# Nanobody substitutions against a VapC ribonuclease

The site on this target, ribonuclease VapC from the TACK group, is a stretch of helices and loops where aliphatic and aromatic side chains lie among charged ones. A binder has to cover the nonpolar surface while accommodating the charges around it. All structures and binding effects described here come from computation, and none has been measured.

Target sequence: MVVVETDILVSLILSTEKHHREVVEIVKRVRPLALSPYSLVELDLLVSSRRIVVRDLEQFYRELSELLEFYGIRVLTPSPSHLAIAQSLRERYSITYFDSLHAATAIAQRDTLASYDRSYSRIEELRWIYPAKLLVESP

Starting nanobody: EVQLVESGGGLVQAGGSLRLSCVASGIILSFFPMAWYRQPPGNERDWVATIQLGIETYADSVKGRFTVSRDNAKNTLYLQMNSLEPEDTATYYCWDEFRDIWGQGTLVTVSS

Structure prediction before any mutation:
Amino acid sequence: MVVVETDILVSLILSTEKHHREVVEIVKRVRPLALSPYSLVELDLLVSSRRIVVRDLEQFYRELSELLEFYGIRVLTPSPSHLAIAQSLRERYSITYFDSLHAATAIAQRDTLASYDRSYSRIEELRWIYPAKLLVESP
Amino acid sequence: EVQLVESGGGLVQAGGSLRLSCVASGIILSFFPMAWYRQPPGNERDWVATIQLGIETYADSVKGRFTVSRDNAKNTLYLQMNSLEPEDTATYYCWDEFRDIWGQGTLVTVSS
């Protein structure tokens, strides 16, 4: 299974994002996809800081839920084991708080993390793929 | 079968306003981007505005003058165009990104 994080989610929901069209193609063709549960918190922080401007927050999150269901993107369940793995990753690597949680989620699932952030390639325990490569394997 | 039909175009004097409508013949989910493009005479189609999940984005040339909106109950996309300039003269198209479907367009002519 491929786990995506906040950068893929933002690229999907903002049509002006550099990778928007590529991400739309990925979610149409690559199945199954899972979302790091910590991306929901990270997205909410982007909205609260007005990095993403939304007129009706309740409706936005309701429609986001429908979008995730439509594409069959499963939000993974948070776990204390993710926090334990993330703490270990932050002790060994120079990575941010949320990046450590996304990586920990993929490691715990024994899944591959897809993200445009190449800094994930430094994490030995993590299987990481650049998102464009997901389309090369799929006709 | 989904079809998009634009209306509301016409001749207007500079400084005037028009409201364009795009009616869809099928249900359009609000989390899909719907967009307005325009094609000036003798030119390529240019992006004007997009709405997705209630998030509105605009080309720099129309910011503050144009407003995109949608009415889900009427399955209709709108473009409110204010402070029109002769450079806004174009055929205006609506676009459903998910289905890659375009309307036939509606002509807007802005005279000085």
């Amino acid at each position: 299974m491929v786990v995506v994080e906040t950068d893929i989610l933002v690229s999907l929901i903002l049509s002006t994002e550099k990778h928007h069209r590529e991400v739309v193609e990925i979610v149409k063709r690559v199945r199954p996809l899972a979302l790091s549960p910590y991306s929901l918190v990270e997205l909410d922080l982007l909205v609260s800081s007005r990095r993403i401007v939304v007129r009706d927050l309740e409706q936005f999150y309701r429609e986001l839920s429908e979008l995730l269901e439509f594409y069959g993107i499963r939000v993974l369940t948070p776990s204390p084991s993710h926090l334990a793995i993330a703490q270990s990753l932050r002790e060994r690597y120079s990575i941010t708080y949320f990046d450590s949680l996304h990586a920990a989620t993929a490691i715990a699932q024994r899944d591959t993390l897809a993200s445009y952030d190449r800094s994930y390639s430094r994490i030995e325990e993590l299987r990481w793929i650049y998102p464009a490569k997901l389309l090369v394997e799929s006709p | 079968e989904v079809q998009l039909v634009e209306s509301g175009g016409g001749l207007v004097q500079a400084g005037g306003s028009l409201r364009l409508s795009c009616v869809a013949s099928g249900i359009i989910l609000s989390f899909f981007p719907m967009a307005w493009y325009r094609q000036p005479p003798g030119n390529e189609r240019d992006w004007v505005a997009t709405i997705q999940l209630g998030i509105e984005t605009y080309a720099d040339s129309v910011k503050g003058r144009f407003t995109v909106s949608r009415d889900n109950a009427k399955n209709t996309l709108y473009l409110q165009m204010n402070s029109l300039e002769p450079e806004d003269t174009a055929t205006y198209y609506c676009w459903d990104e998910f289905r890659d479907i375009w309307g036939q367009g509606t002509l807007v002519t802005v005279s000085s």

Numbering is sequential along each chain and follows no antibody scheme. Every substitution is in the nanobody. Each mutant is built on and compared with the reference, the best design so far, which is initially the starting nanobody.

## 1. S30K + W95Y

S30K in CDR1 with W95Y in CDR3 reduces predicted binding. Position 30 trades a hydrogen bond to target E63 for a salt bridge with E66, while the smaller ring at 95 hardly reaches target R21, which tryptophan packs against. Nanobody L29 and W47 also lose their packing. The new charge pair apparently does not offset these losses.

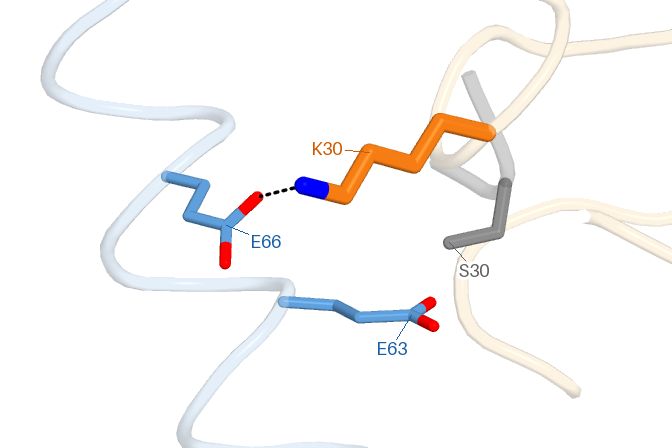
S30K near target E63 and E66, with the old side chain gray, the new one orange and target residues blue. Dashes in these pictures mark polar contacts in a single prediction; the discussion ignores those that don't recur across predictions.

## 2. L53Y + I55W + E97Y

L53Y and I55W in CDR2, with E97Y in CDR3, are computed to be strongly unfavorable. In the reference, L53 rests on target I13, F60 and E63, I55 on L14 and V54, and E97 hydrogen-bonds to H20. The mutant has no reliable pose. Large aromatics may crowd these sites, but their separate effects are unknown.

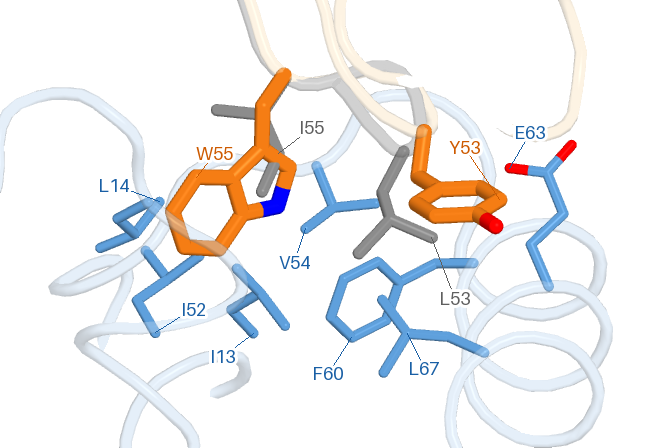
L53Y and I55W laid onto the earlier design's pose, with target I13, L14, V54, F60 and E63.

## 3. T57H + E97Q

With T57H in CDR2 and E97Q in CDR3, the mutant comes out behind in the prediction. Histidine keeps threonine's packing on target T16, but neutral Q97 only grazes S15 and H20, giving up glutamate's hydrogen bond to H20. A carboxylate may be the better partner for that imidazole, though E97Q is not tested alone.

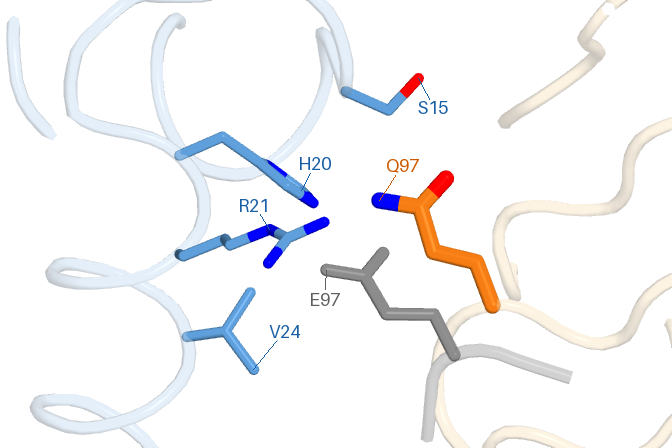
E97Q beside target S15, H20, R21 and V24.

## 4. E56T

E56T in CDR2 is predicted to destabilize the complex. Glutamate forms a salt bridge with target R55, which the short, uncharged threonine scarcely contacts. Nanobody framework residues R70 and N72 pick up polar contacts to target E63, while L29 and S30 lose theirs with the target. The broken charge pair is the likeliest cause.

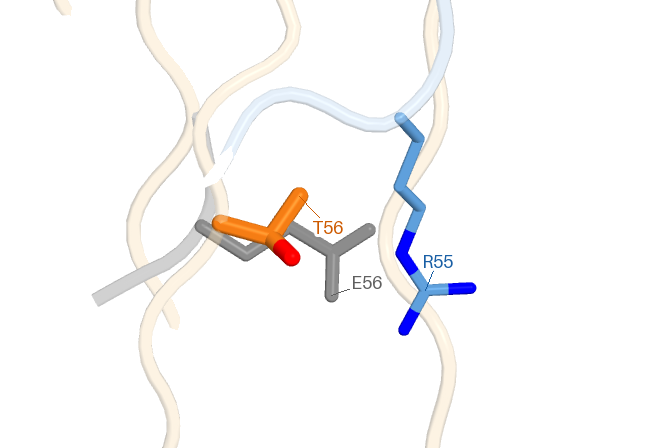
E56T next to target R55.

## 5. Q52F

Q52F in CDR2 is predicted to bind more weakly. Glutamine hydrogen-bonds to the backbone of target L12 and packs on I13. Phenylalanine packs on L12, I13 and L67 but cannot make that bond, and nanobody L29, S30 and F98 each lose contact with a target partner. In this background, the added nonpolar contact seems insufficient compensation.

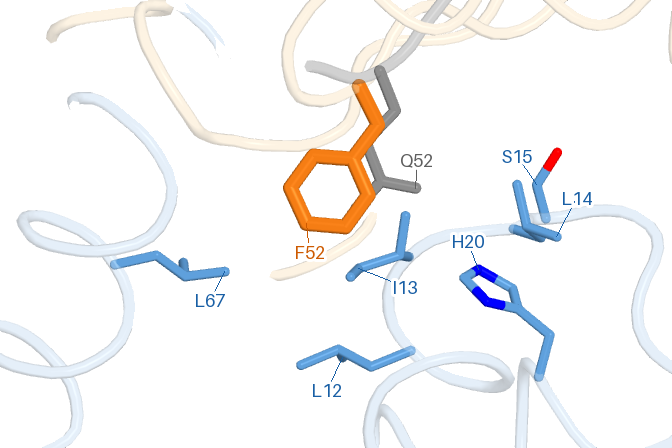
Q52F among target L12, I13, H20 and L67.

## 6. L29A + S30R + G54P

Predicted binding is sharply reduced by L29A and S30R in CDR1 with G54P in CDR2. The reference has L29 against target F70, S30 hydrogen-bonded to E63, and G54 just brushing R55 and E63. The mutant cannot be placed with confidence. Proline could distort CDR2, or arginine could be too bulky.

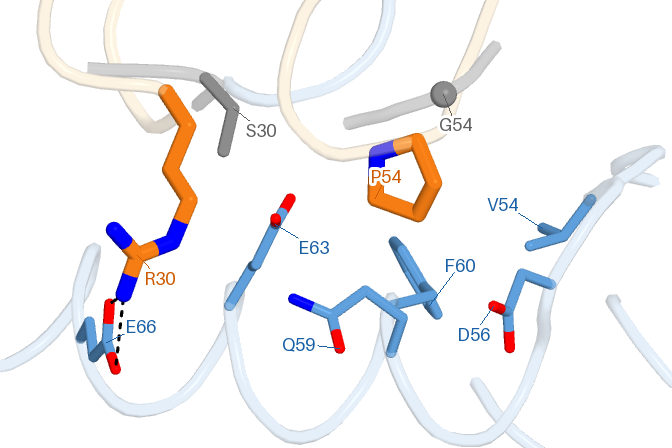
G54P and S30R near target V54, F60, E63 and E66.

## 7. S30V + I55V

S30V in CDR1 plus I55V in CDR2 falls far behind in the prediction. Valine at 30 lacks the hydroxyl that bonds to target E63, and valine at 55 is a carbon shorter than the isoleucine lying on target L14 and V54. No dependable pose emerges to show which loss matters more.

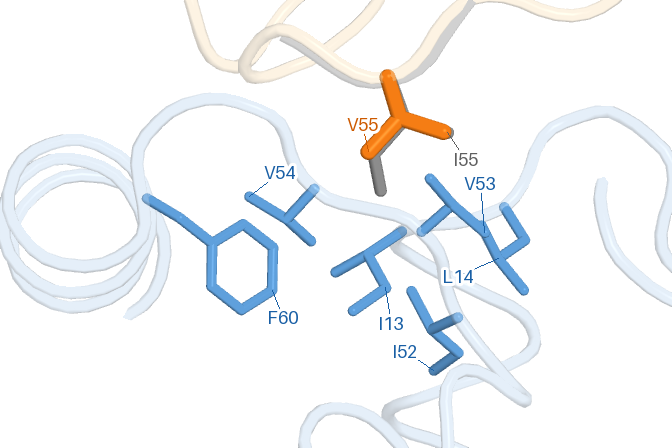
I55V laid onto the earlier design's pose, with target L14, I52, V54 and F60.

## 8. P33L + T57N

P33L in CDR1 with T57N in CDR2 improves predicted binding. Proline only skims target S15 and H20, whereas leucine packs on S15, and asparagine retains threonine's contact with target T16. Nanobody F98 gains target Y71, while W47 leaves T16. Leucine's reach may fill a gap, although the pair shares the credit. This mutant becomes the reference.

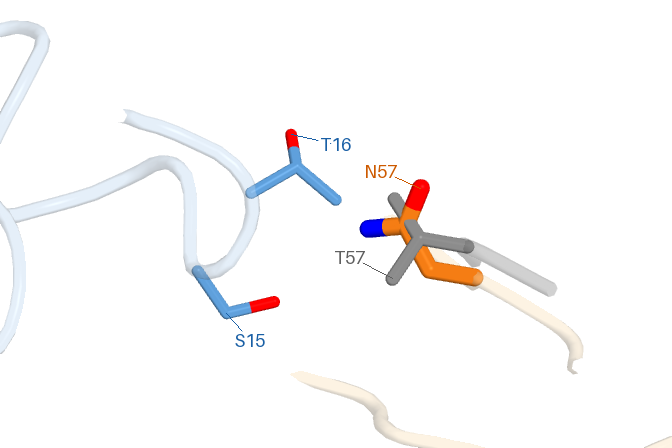
T57N beside target S15 and T16.

## 9. S30R + N57S + F98R

S30R, N57S and F98R, one in each CDR, are predicted to destabilize the complex greatly. In the reference, S30 is only loosely near target E63 and E66, N57 packs on T16, and F98 lies against K28, F70 and Y71. The mutant's pose is uncertain. Arginine at 98 would put positive charge near target K28, one plausible cost.

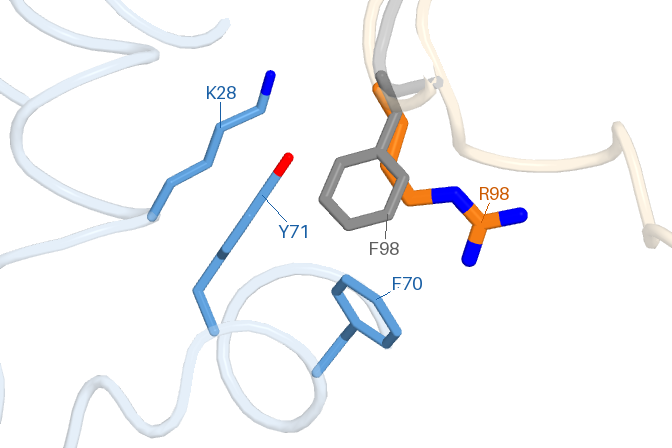
F98R with target K28, F70 and Y71.

## 10. F98L

F98L in CDR3 is computed to be unfavorable. Leucine keeps the backbone hydrogen bond to target K28 and the packing on F70 and Y71, but no longer packs on K28 itself. Nanobody L29 also leaves target F70, while L53 gains L64. A flat ring probably covers the lysine's hydrocarbon stem better than a branched chain does.

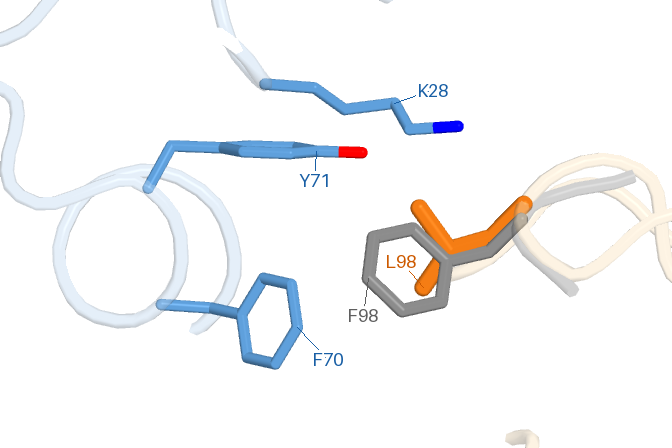
F98L against target K28, F70 and Y71.

## 11. L29I + Q52F + R99N

The combination of L29I in CDR1, Q52F in CDR2 and R99N in CDR3 comes out ahead in the prediction. Position 29 gives up target F70, and neither residue at 99 makes a lasting target contact. F52 extends glutamine's packing on target I13 to L67. Nanobody F31 leaves L67 and gains a backbone hydrogen bond to target Y71, L53 reaches L64, and framework R70 pairs with E63. N57 and F98 lose some packing.

Q52F alone is unfavorable in mutant 5, so context matters. In the present reference Q52 already lacks its bond to target L12 and may have less to lose, or the other substitutions may supply the gain. All three are carried into the new reference.

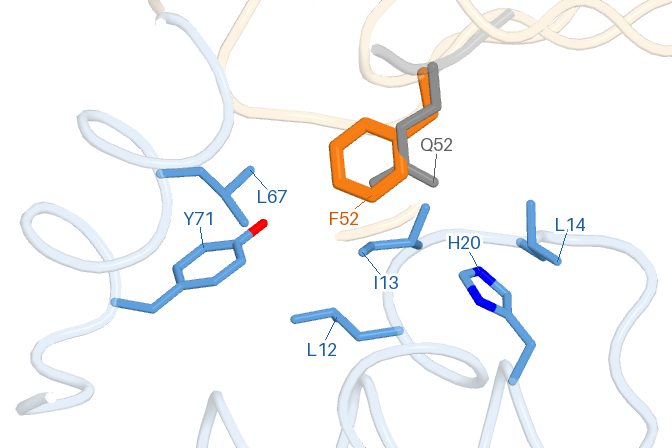
Q52F with target L12, I13, L67 and Y71.

## 12. I55V + N57L

I55V and N57L, both in CDR2, are predicted to bind much more weakly. Isoleucine packs on target L14, V54 and F60, which valine barely reaches. L57 packs on target L14 and T16, more contact than asparagine makes, without rescuing the mutant. Together with mutant 7, this suggests that the nonpolar patch needs isoleucine's length, though I55V is never isolated.

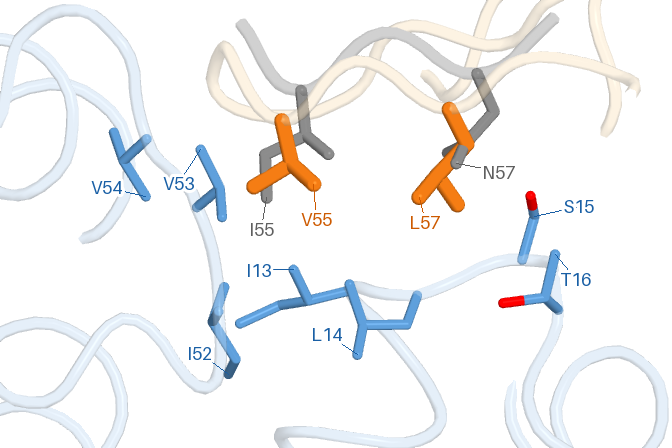
I55V and N57L near target I13, L14, T16 and V54.

## 13. F32H + M34L + F98E

F32H and M34L in CDR1 with F98E in CDR3 are computed to be highly unfavorable. In the reference, F32 packs on target F70, F98 on K28 and Y71, and M34 has no stable target contact. The mutant yields no trustworthy pose. Although glutamate could in principle pair with K28, replacing both phenyl rings with polar groups probably sacrifices too much nonpolar contact.

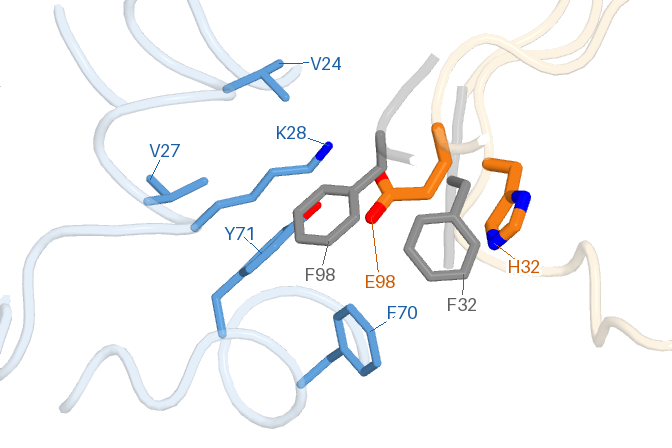
F98E and F32H with target V24, K28, F70 and Y71.

## 14. F98L

F98L in CDR3, now on the updated reference, again reduces predicted binding. Leucine holds the backbone bond to target K28, keeps Y71 and adds F70, but loses the K28 packing as before. Nanobody F31 also parts from target F70 and Y71. The repeat supports a preference for the ring at 98.

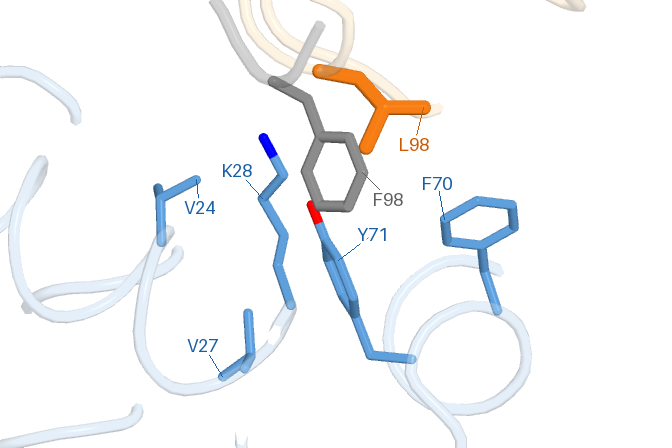
F98L beside target V27, K28, F70 and Y71.

## 15. F98M

F98M in CDR3 is predicted to destabilize the complex markedly. Methionine retains the backbone bond to target K28 but packs only on F70, giving up phenylalanine's packing on K28 and Y71. Nanobody F31 loses its bond to Y71 too. A slender, flexible chain seems a poorer replacement here than leucine.

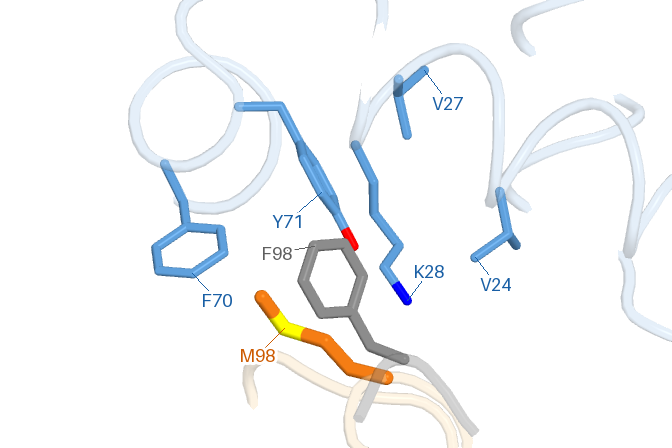
F98M near target V27, K28, F70 and Y71.

## 16. F31W

F31W in CDR1 leaves predicted binding about unchanged. Phenylalanine packs on target E66 and F70 and makes a backbone hydrogen bond to Y71. Tryptophan keeps F70 and hydrogen-bonds to E66 instead, while nanobody F98 regains target F70. The exchange appears even, and the reference keeps F31.

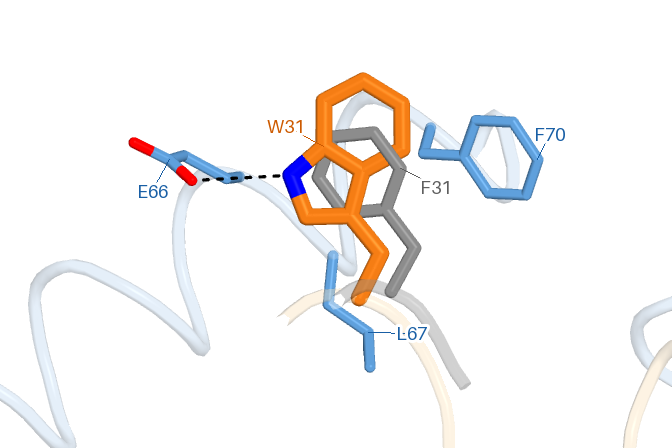
F31W with target E66, L67 and F70.

## 17. F31W + F32H + F98V

F31W and F32H in CDR1 with F98V in CDR3 come out behind in the prediction. W31 again bonds to target E66 and packs on F70. H32 nearly loses the F70 contact that phenylalanine makes, and V98 keeps only its backbone bond to target K28. Since F31W alone is neutral, lost packing at 32 and 98 is the likelier cause.

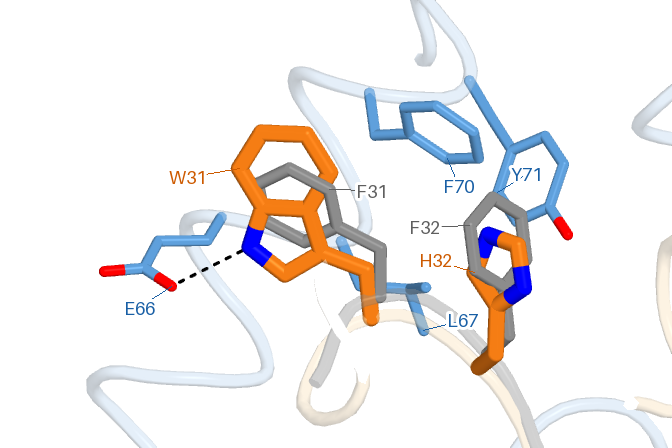
F31W and F32H beside target E66, L67, F70 and Y71.

## 18. F31L

F31L in CDR1 is predicted to bind more tightly. Leucine preserves the packing on target E66 and F70 without the backbone bond to Y71, and nanobody F98 regains target F70. The smaller side chain may fit more easily, but F98 makes the same gain in the neutral F31W mutant, so the contacts do not fully explain the result. F31L is kept.

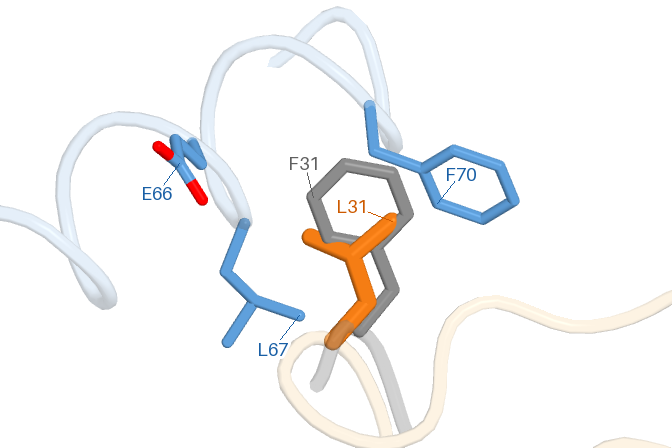
F31L against target E66, L67 and F70.

## What the predictions favor

The best design is mutant 18, which carries L29I + F31L + P33L + Q52F + T57N + R99N. Its modelled interface is confident, and its predicted binding is much improved over the start.

Final nanobody: EVQLVESGGGLVQAGGSLRLSCVASGIIISLFLMAWYRQPPGNERDWVATIFLGIENYADSVKGRFTVSRDNAKNTLYLQMNSLEPEDTATYYCWDEFNDIWGQGTLVTVSS

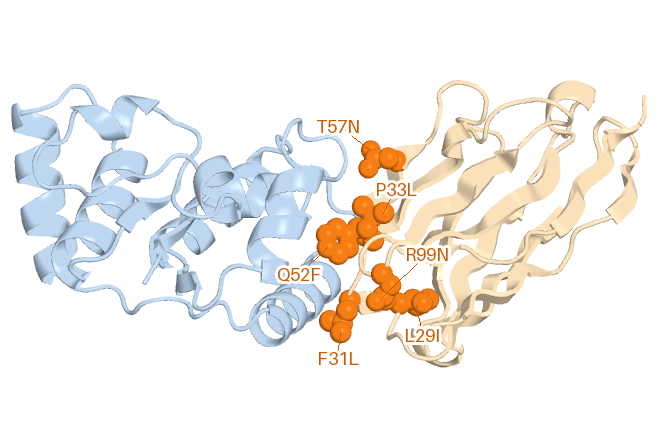
The whole final complex, with the target pale blue, the nanobody pale orange and side chains that differ from the start as orange spheres.

The predictions favor close nonpolar packing in two regions. Target F70, Y71 and the stem of K28 are covered by nanobody L31, F32 and F98. Phenylalanine outperforms the alternatives tried at 98, whereas 31 does best with leucine. Target I13, L14, V54, F60 and L67 are covered by CDR2, with leucine at 53, isoleucine at 55 and, in a suitable background, phenylalanine at 52. Nearby, nanobody L33 rests on target S15.

Polar partners complete the interface: nanobody E56 for target R55, E97 for H20, and framework R70 and N72 for E63. Among these, only E56 is supported by a single substitution.

The predictions argue against removing the charge at 56 or the ring at 98. With less certainty, because the evidence comes from combined substitutions, they also disfavor shortening I55, putting large aromatics at 53 and 55, making 32 polar, replacing E97, and placing lysine, arginine or valine at 30.